# Designing an antibody Fv against a cupin domain protein

The target is a quercetin 2,3-dioxygenase C-terminal cupin domain-containing protein from Chromobacteriaceae.

Target sequence: MNTDNVVALITPGPQRHLARFHIALGDPSLIYGQQDIASITFRREGNELALYHMALGISETRRIVLPGDEIQLQVDSKMLLIIVRAVSATHVLIDA

Starting Fv, with heavy (HC) and light (LC) chains each numbered sequentially: VH: QVQLQQSGAELVRPGASVTLSCKASGYTYPGYTIHWVKQTPVHGLEWIGTIIIDKGISAYNQKFKGKAILTAGKSSSTAYMELRSLTSEDSAVYYCTGFDRPIIYWGQGTLVTVSA VL: DVVMTQTPLSLPVSLGDQASISCRSSQSLLQINGVSFVHWYLQKPGQSPNLLIYKASNRASGVPDRFSGSGSGTDFTLKISRVEAEDLGVYFCSQAQQAPMTFGGGTKLEIK

Structure prediction before any mutation:
């Protein structure tokens, strides 16, 4: 499993389109800020899909998510938008 | 149990460089993220930067760019911090910290004394 | 940078008293489920900081239930219901939501 996935980079100016990512369940995906390295991990927990968000590698929280959910994460001084599109037995599809 | 074992105290001259180490062991849920924190009486606790040991990827507090260089030995699970061009303002206790869900762990600290 | 303003700087108490320590952030600290990434540490003399409370209100393993944390957004409080001698030291709050990670100035808890 590739654990070096990069979900987002800080981009200049307004953004109207998102990139699509196909992320293995259980593997952290890194989110690079200017001064922060955050991560997200999607895990199947019973019949639910959980999103684990790690800020600064030491602050973790968990949220149950569904396809269609929109999630905003603080990275440095900026908000990153994540949209959950689909989930399979092994992967989740997101736009970020 | 997580242990963060830091290298011993340093007495150094102004203008020199020093490298501190922080060896991590005993993780159950390893994130391999190590932070470095400076403690002085005047400024309290100040975050220096972070490194992900098994990736060698680092990020810095802008205040410490050029002063601190973070590196890692992946096979030894050790984080390193080089402090460059030392001055008396660099005299401090330096901590490393890490995370093993849900607990944040701190090393024992390394005293750096910069003296002419 | 998020400034964490901690009060008081010094807190003299008698054993058995209640103690209360305040930490205020310069901006709201809320995450995806309303959780605040504010942590509390105790640094005893000659020791490194040790985690007491994580995510504003969760006691770390082994921390006595006389310690409680509360708050969200910008205002956070650590309370000690009955101060004991082993509680002496300097208490720090921190935010670990966004870089640069920042700490309060500390509160020295002292008897008498």
């Amino acid at each position: 499993m590739n654990t070096d996935n990069v979900v987002a980079l800080i981009t200049p100016g307004p953004q109207r389109h998102l990139a699509r990512f196909h992320i293995a369940l259980g593997d952290p995906s890194l989110i690079y800020g200017q001064q922060d390295i955050a991560s997200i991990t999607f895990r199947r927990e019973g019949n639910e899909l959980a999103l684990y968000h790690m800020a600064l590698g030491i602050s973790e929280t968990r949220r149950i998510v569904l396809p269609g959910d929109e999630i905003q994460l603080q990275v440095d001084s900026k908000m990153l938008l994540i949209i959950v599109r689909a989930v399979s037995a092994t992967h989740v599809l997101i736009d970020a | 149990q997580v242990q963060l074992q830091q290298s011993g105290a340093e007495l150094v001259r102004p203008g020199a460089s020093v490298t501190l180490s922080c060896k991590a062991s005993g993780y159950t849920y390893p994130g391999y993220t190590i932070h470095w924190v400076k403690q002085t009486p005047v400024h309290g606790l100040e975050w220096i930067g972070t490194i992900i040991i098994d990736k060698g990827i680092s990020a810095y507090n802008q205040k410490f760019k050029g002063k601190a260089i973070l590196t890692a030995g992946k096979s030894s699970s050790t984080a390193y911090m080089e402090l460059r061009s030392l001055t008396s303002e660099d005299s401090a206790v330096y901590y490393c910290t890490g995370f093993d869900r849900p607990i944040i762990y701190w090393g024992q600290g390394t005293l750096v004394t910069v003296s002419a | 940078d998020v400034v964490m303003t901690q009060t008081p700087l010094s807190l003299p108490v008698s054993l058995g008293d209640q103690a209360s320590i305040s930490c205020r952030s310069s901006q709201s600290l809320l995450q995806i489920n309303g959780v605040s990434f504010v942590h509390w540490y105790l640094q005893k003399p000659g020791q490194s900081p040790n985690l007491l409370i994580y995510k504003a209100s969760n006691r770390a393993s082994g921390v006595p239930d006389r310690f409680s944390g509360s708050g969200s957004g910008t205002d956070f409080t650590l309370k000690i219901s009955r101060v004991e001698a082993e509680d002496l030291g300097v208490y720090f709050c921190s935010q670990a939501q966004q870089a640069p990670m920042t700490f309060g100035g500390g509160t020295k808890l002292e008897i008498k």

All structures and binding changes described here are computational predictions, not experimental observations.

## CDR-L1 and the target's Ser59–Thr61 strand

Design 1 combines HC S58D + LC F37V, and the modelled interaction gets much weaker than that of the starting Fv. LC Phe37, in CDR-L1, originally lies against target Ala55, Ser59, Glu60 and Thr61, whereas HC Ser58, in CDR-H2, only grazes target Ile37. The variant cannot be placed reliably, so its contacts are unknown. Losing the ring is a plausible cause, but the new negative charge could also contribute.

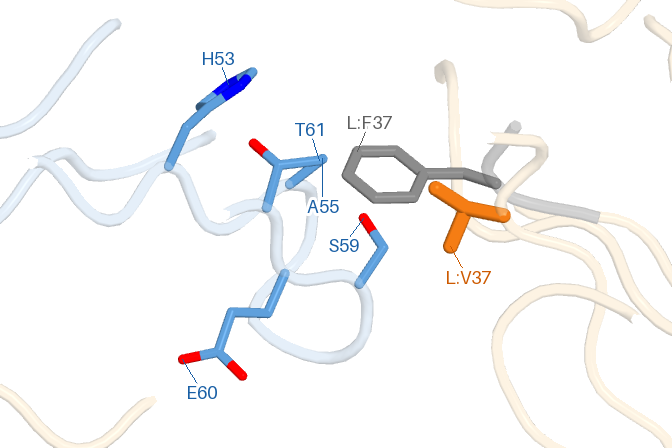
LC F37V near target Ala55 and Ser59–Thr61, with the old side chain gray, the new one orange and target residues blue. These views use one predicted model apiece and draw its polar contacts as dashes; the text follows the consensus of the predictions, so the two can differ.

Design 2 makes LC F37L alone, and the modelled interaction again weakens sharply, with no dependable binding geometry. Leucine is hydrophobic like phenylalanine, but branched instead of flat. This suggests that the target strand needs a particular shape against it, beyond simple hydrophobicity. The starting Fv remains the best design so far.

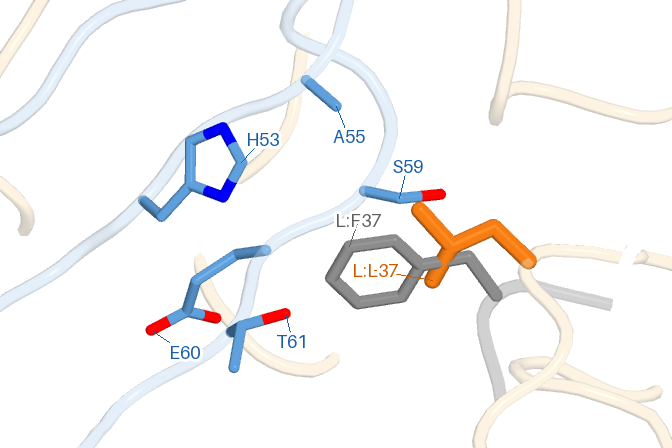
LC F37L beside target Ala55, Ser59, Glu60 and Thr61.

## The heavy-chain loops

With HC G31F + HC A59T, design 3 has a stronger modelled interaction. In CDR-H1, HC Gly31 makes no lasting contact, but phenylalanine reaches target Asn5, Pro28 and Leu30. In CDR-H2, HC Ala59 touches target Gln35 and Ile37; threonine meets Gln34 and Gln35 and hydrogen-bonds to the Gln35 backbone.

Elsewhere, HC Thr33 gains a hydrogen bond to the target Gly57 backbone, and LC Ala99 a backbone hydrogen bond with target Asp36, while HC Lys55 loses its salt bridge to target Asp4. Added nonpolar contact and hydrogen bonding could both help. The two replacements are carried forward together.

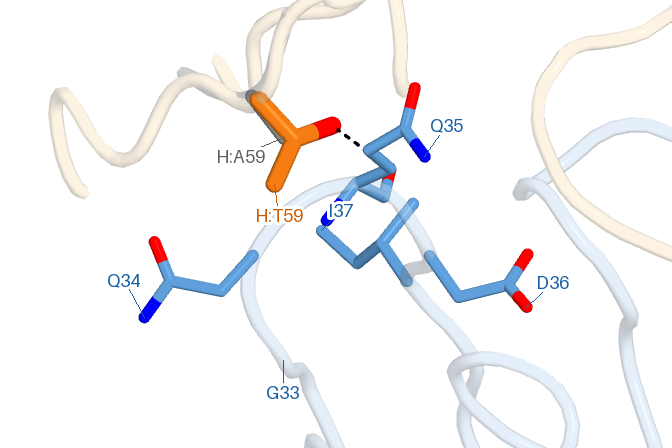
HC A59T beside target Gln34, Gln35 and Ile37.

Design 4 adds HC D100E in CDR-H3, and the modelled interaction strengthens again. The side chain keeps its charge and grows by one methylene group. Neither aspartate nor glutamate touches the target consistently, so contacts do not explain the gain. This becomes the best design so far.

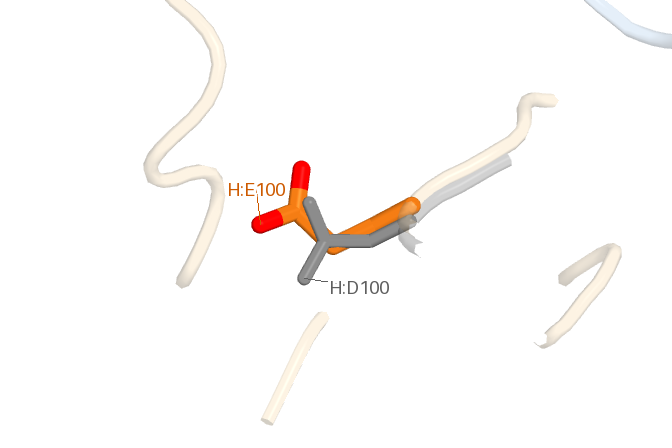
HC D100E, with no target residue close enough to be drawn.

In design 5, HC R101P weakens the modelled interaction. HC Arg101, in CDR-H3, rests against target Tyr52 and forms a salt bridge with target Glu60. Proline touches target Met54 and Glu60, and HC Phe99 picks up target Gly57, but these contacts apparently do not make up for the arginine. Proline has no charge to offer and also constrains the loop backbone.

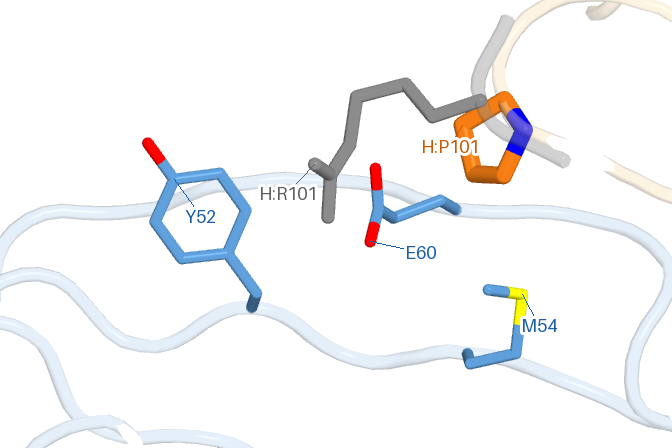
HC R101P near target Tyr52, Met54 and Glu60.

Design 6 carries HC T50E, and its modelled interaction is weaker than that of design 4. HC Thr50, in CDR-H2, only brushes target Ile37. Glutamate hydrogen-bonds to that residue's backbone but brings a negative charge close to target Asp36, and repulsion probably offsets the new bond. Some neighboring contacts appear and others vanish, including the hydrogen bond from HC Thr33 to target Gly57.

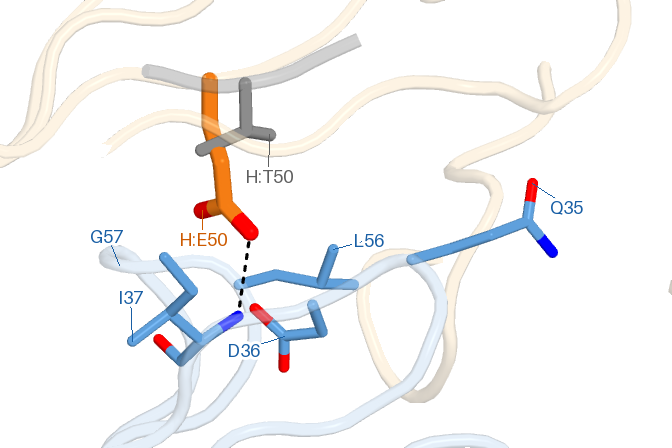
HC T50E near target Gln35, Asp36 and Ile37.

HC F31I + HC I57L gives design 7 a weaker modelled interaction. HC Phe31 covers target Pro28 and Leu30, whereas the shorter isoleucine holds no stable contact. At HC 57, in CDR-H2, leucine meets target Tyr32 just as isoleucine does. The HC Thr33 hydrogen bond and the contact of HC Tyr29 with target Pro28 also disappear, although CDR-L1 gains contacts. Lost coverage by CDR-H1 is the likelier cause, but the pair does not isolate it.

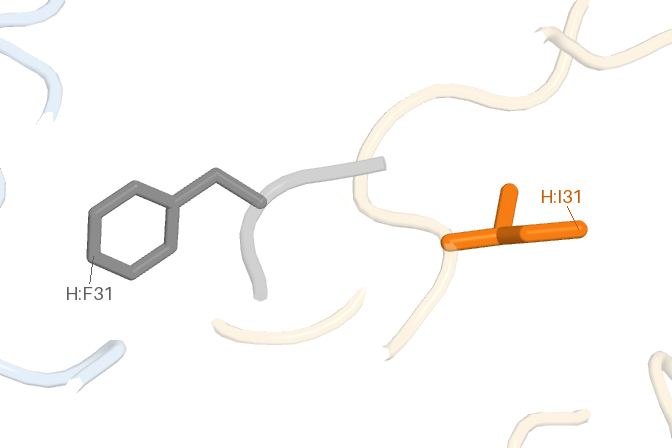
HC F31I, with the old binder laid onto the new pose and no target residue close enough to be drawn.

## CDR-L3 and the target's Gln35 loop

Design 8 introduces LC P100Y, and the modelled interaction becomes far weaker. LC Pro100, in CDR-L3, has only marginal contact with target Gln35, yet the tyrosine variant has no trustworthy placement. Proline restricts backbone rotation, so it may hold the loop in shape for its neighbors. A residue can matter while contributing little contact itself.

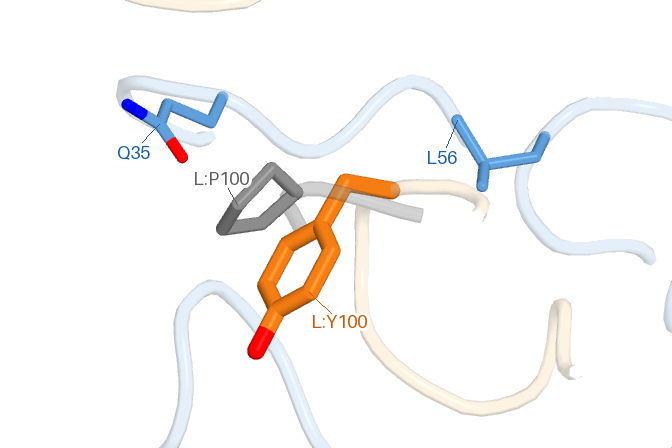
LC P100Y near target Gln35 and Leu56.

For design 9, HC T59A + LC P100E, the modelled interaction is also much weaker, and the complex is too uncertain to assign contacts. Alanine lacks the hydroxyl with which HC Thr59 can bond to the target Gln35 backbone. However, the starting Fv forms a modelled complex with alanine there, so suspicion falls more on replacing the proline. Design 4 remains the best design so far.

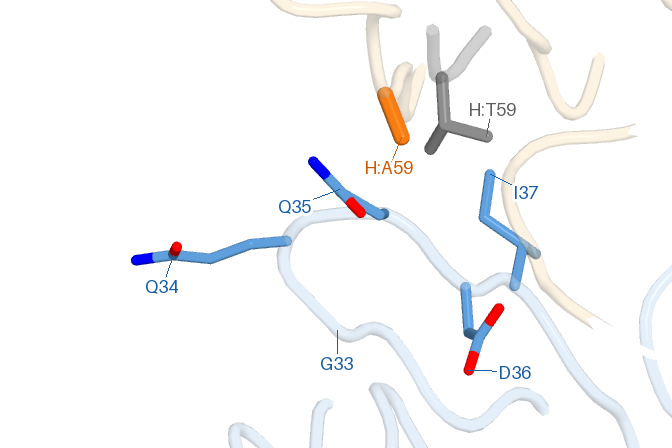
HC T59A beside target Gln34, Gln35 and Ile37.

## Aromatic and charged residues in the binding loops

Design 10 pairs HC F99Q + HC R101K and weakens the modelled interaction greatly. HC Phe99, in CDR-H3, spans target Met54, Ile58 and Glu60. Glutamine retains only Ile58, adding a hydrogen bond to its backbone. Lysine preserves the salt bridge to target Glu60 but loses arginine's contact with target Tyr52, and two CDR-H1 contacts go as well. Keeping the charge pair is evidently insufficient when the surrounding packing shrinks.

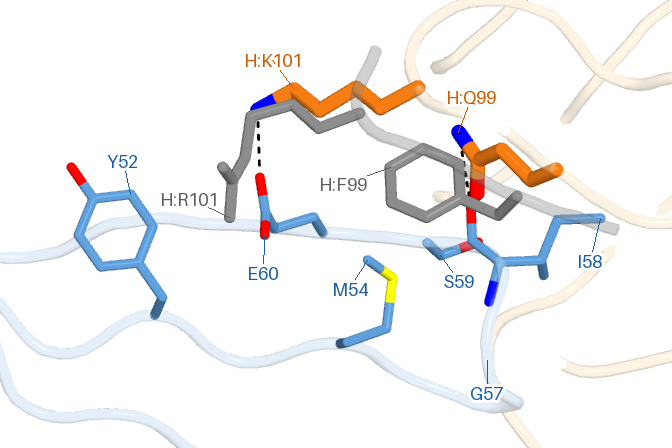
HC F99Q + HC R101K near target Tyr52, Met54, Ile58 and Glu60.

The modelled interaction of design 11, HC F31G + LC V35L, is weaker than that of design 4. Glycine gives up the ring's contacts with target Pro28 and Leu30. At LC 35, in CDR-L1, valine and leucine both merely skim target Thr61. HC Gln62 gains contact with target Gln35, but the overall result is consistent with a useful role for HC Phe31.

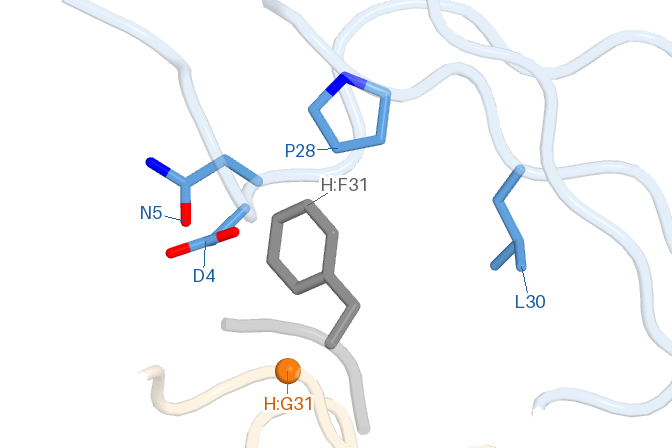
HC F31G near target Asn5, Pro28 and Leu30.

Design 12, HC F31G + HC R101N, shows a large weakening of the modelled interaction and no settled arrangement on the target. Besides removing the CDR-H1 ring, it substitutes a short, neutral side chain for the arginine that pairs with target Glu60. Design 11 has the same glycine and suffers less, which points to an additional cost from the asparagine.

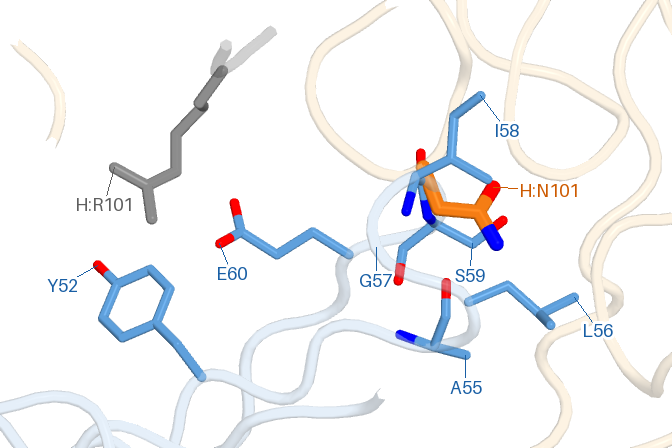
HC R101N near target Tyr52 and Glu60, with the variant laid onto the earlier design's pose.

In design 13, HC F31L + LC F37S makes the modelled interaction weaker. Leucine maintains the contacts with target Pro28 and Leu30. Serine, in place of the broad ring of LC Phe37, only just reaches target Ser59 and Thr61, and the HC Thr33 hydrogen bond is lost. The missing light-chain ring probably matters most. Still, the drop is smaller than with leucine at LC 37 in design 2, so side-chain size alone cannot explain this position.

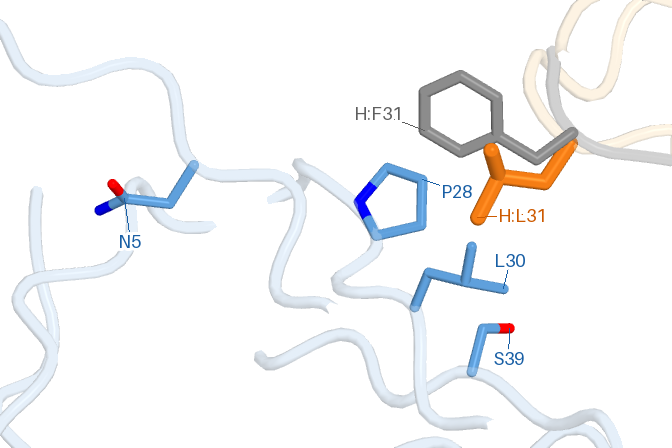
HC F31L near target Pro28 and Leu30.

Design 14 makes HC F99H + LC A99N, and the modelled interaction weakens severely, leaving the new contacts undetermined. Histidine puts a smaller, more polar ring where HC Phe99 meets target Met54 and Ile58. Asparagine adds bulk where LC Ala99, in CDR-L3, fits against target Gln35 and Asp36. Either could disturb the fit, and neither is carried forward.

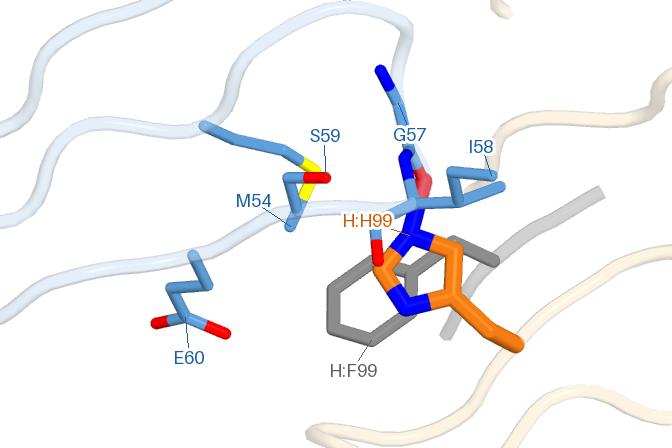
HC F99H near target Met54, Ile58 and Glu60.

## Around target Ile58, Glu60 and Gln74

Design 15 introduces HC H35L + LC Q98I, and the modelled interaction gets stronger. HC His35, in CDR-H1, contacts target Leu56 and hydrogen-bonds to its backbone. Leucine instead lies against target Ile58, while framework residue HC Trp47 takes up contact with Leu56. In CDR-L3, LC Gln98 hydrogen-bonds to target Gln74; isoleucine rests against both Gln74 and Ser77.

A few contacts are lost, including that of LC Met101 with target Ile58. Nonpolar packing seems to repay the sacrificed hydrogen bonds, although the two contributions cannot be separated. Both replacements enter the best design so far.

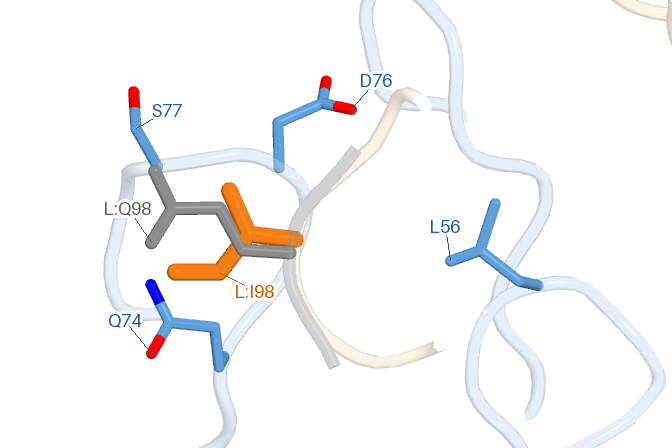
LC Q98I beside target Gln74, Asp76 and Ser77.

With HC R101Y, design 16 has a much weaker modelled interaction than design 15. Arginine contacts target Tyr52 and Glu60, but tyrosine scarcely reaches Glu60 and cannot form the salt bridge. New contacts with target Ile37 and Ile58 elsewhere do not compensate. A large ring appears to be a poor substitute for a long, positive side chain here.

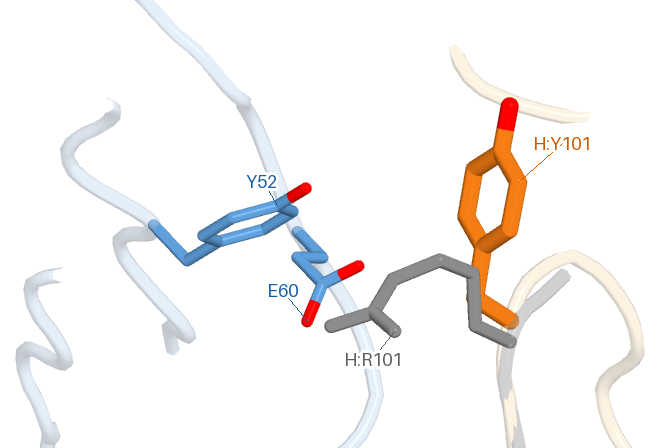
HC R101Y near target Tyr52 and Glu60.

Design 17 combines HC R101Y + LC I32V, and the modelled interaction is weaker than in design 15, though by less than with tyrosine alone. The salt bridge is again missing. In CDR-L1, valine touches target Gln72 just as isoleucine does. HC Phe31 gains contact with target Leu30, and LC Val35 with target Thr61, which may soften the loss, but valine's own contact does not account for the difference.

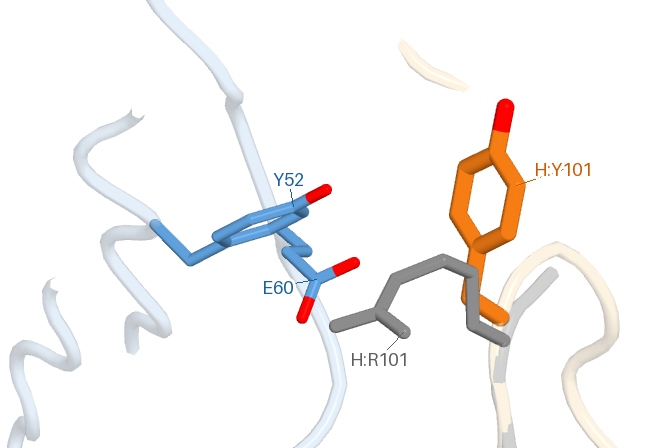
HC R101Y beside target Tyr52 and Glu60.

In design 18, LC F37Y weakens the modelled interaction. Tyrosine keeps target Ser59 and Thr61 and adds a hydrogen bond to Thr61, but loses phenylalanine's contacts with Ala55 and Glu60. HC Trp47 also leaves target Leu56 and LC Ala99 leaves target Asp36, while HC Ile52 regains target Ile37. Accommodating the hydroxyl may shift the ring, costing more than the bond returns.

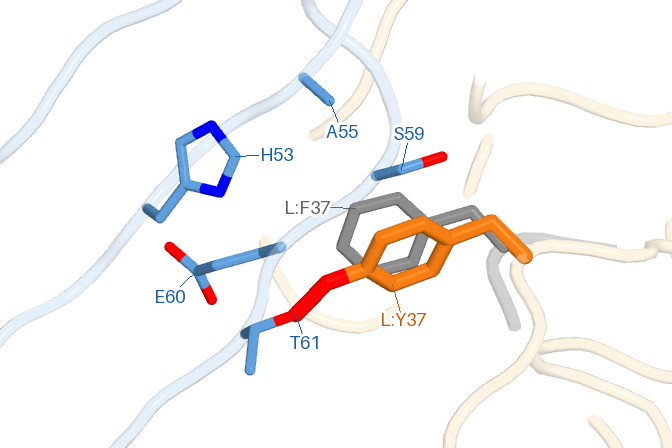
LC F37Y beside target Ala55, Ser59, Glu60 and Thr61.

## What this target wants from a binder

Design 15 is the best overall, carrying HC G31F + HC H35L + HC A59T + HC D100E + LC Q98I. Its modelled interaction is much stronger than that of the starting Fv, and its predicted interface is moderately confident.

Final Fv: VH: QVQLQQSGAELVRPGASVTLSCKASGYTYPFYTILWVKQTPVHGLEWIGTIIIDKGISTYNQKFKGKAILTAGKSSSTAYMELRSLTSEDSAVYYCTGFERPIIYWGQGTLVTVSA VL: DVVMTQTPLSLPVSLGDQASISCRSSQSLLQINGVSFVHWYLQKPGQSPNLLIYKASNRASGVPDRFSGSGSGTDFTLKISRVEAEDLGVYFCSQAQIAPMTFGGGTKLEIK

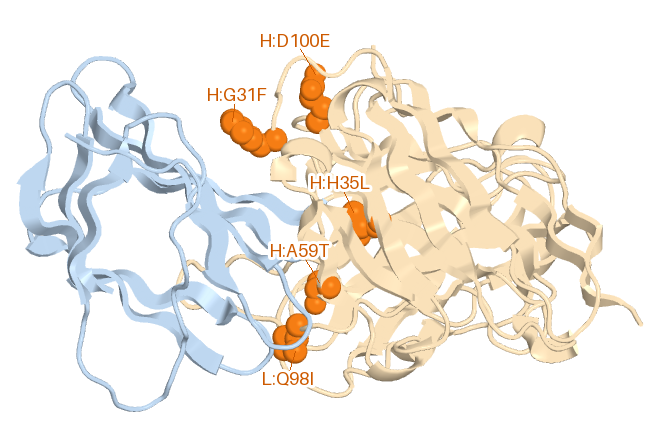
The final complex, with the target pale blue, the binder pale orange and side chains that differ from the start as orange spheres.

The predictions favor an interface centered on target residues Met54 to Thr61. They prefer phenylalanine at LC 37, against Ala55 and Ser59–Thr61, and arginine at HC 101, pairing with Glu60 and touching Tyr52. HC Phe99, HC Leu35 and HC Ile104 supply nonpolar surface around target Ile58. Hydrogen bonds from HC Thr33, LC Asn33, LC His39, LC Lys55 and LC Ala96 also hold this stretch, though these residues were not varied.

Around that center, the predictions favor a large hydrophobic residue at HC 31 near target Pro28, threonine at HC 59 bonding to the target's Gln34–Gln35 backbone, and isoleucine at LC 98 against target Gln74 and Ser77. Each arrives as part of a pair, so individual credit is uncertain. Glutamate is preferred to aspartate at HC 100, without an explanation from contacts.

The predictions argue against replacing LC Phe37, HC Arg101 or LC Pro100, against a negative charge at HC 50 near target Asp36, and, less directly, against polar residues at HC 99. On this surface, they do not favor gaining a hydrogen bond at the expense of broad, well-fitted packing.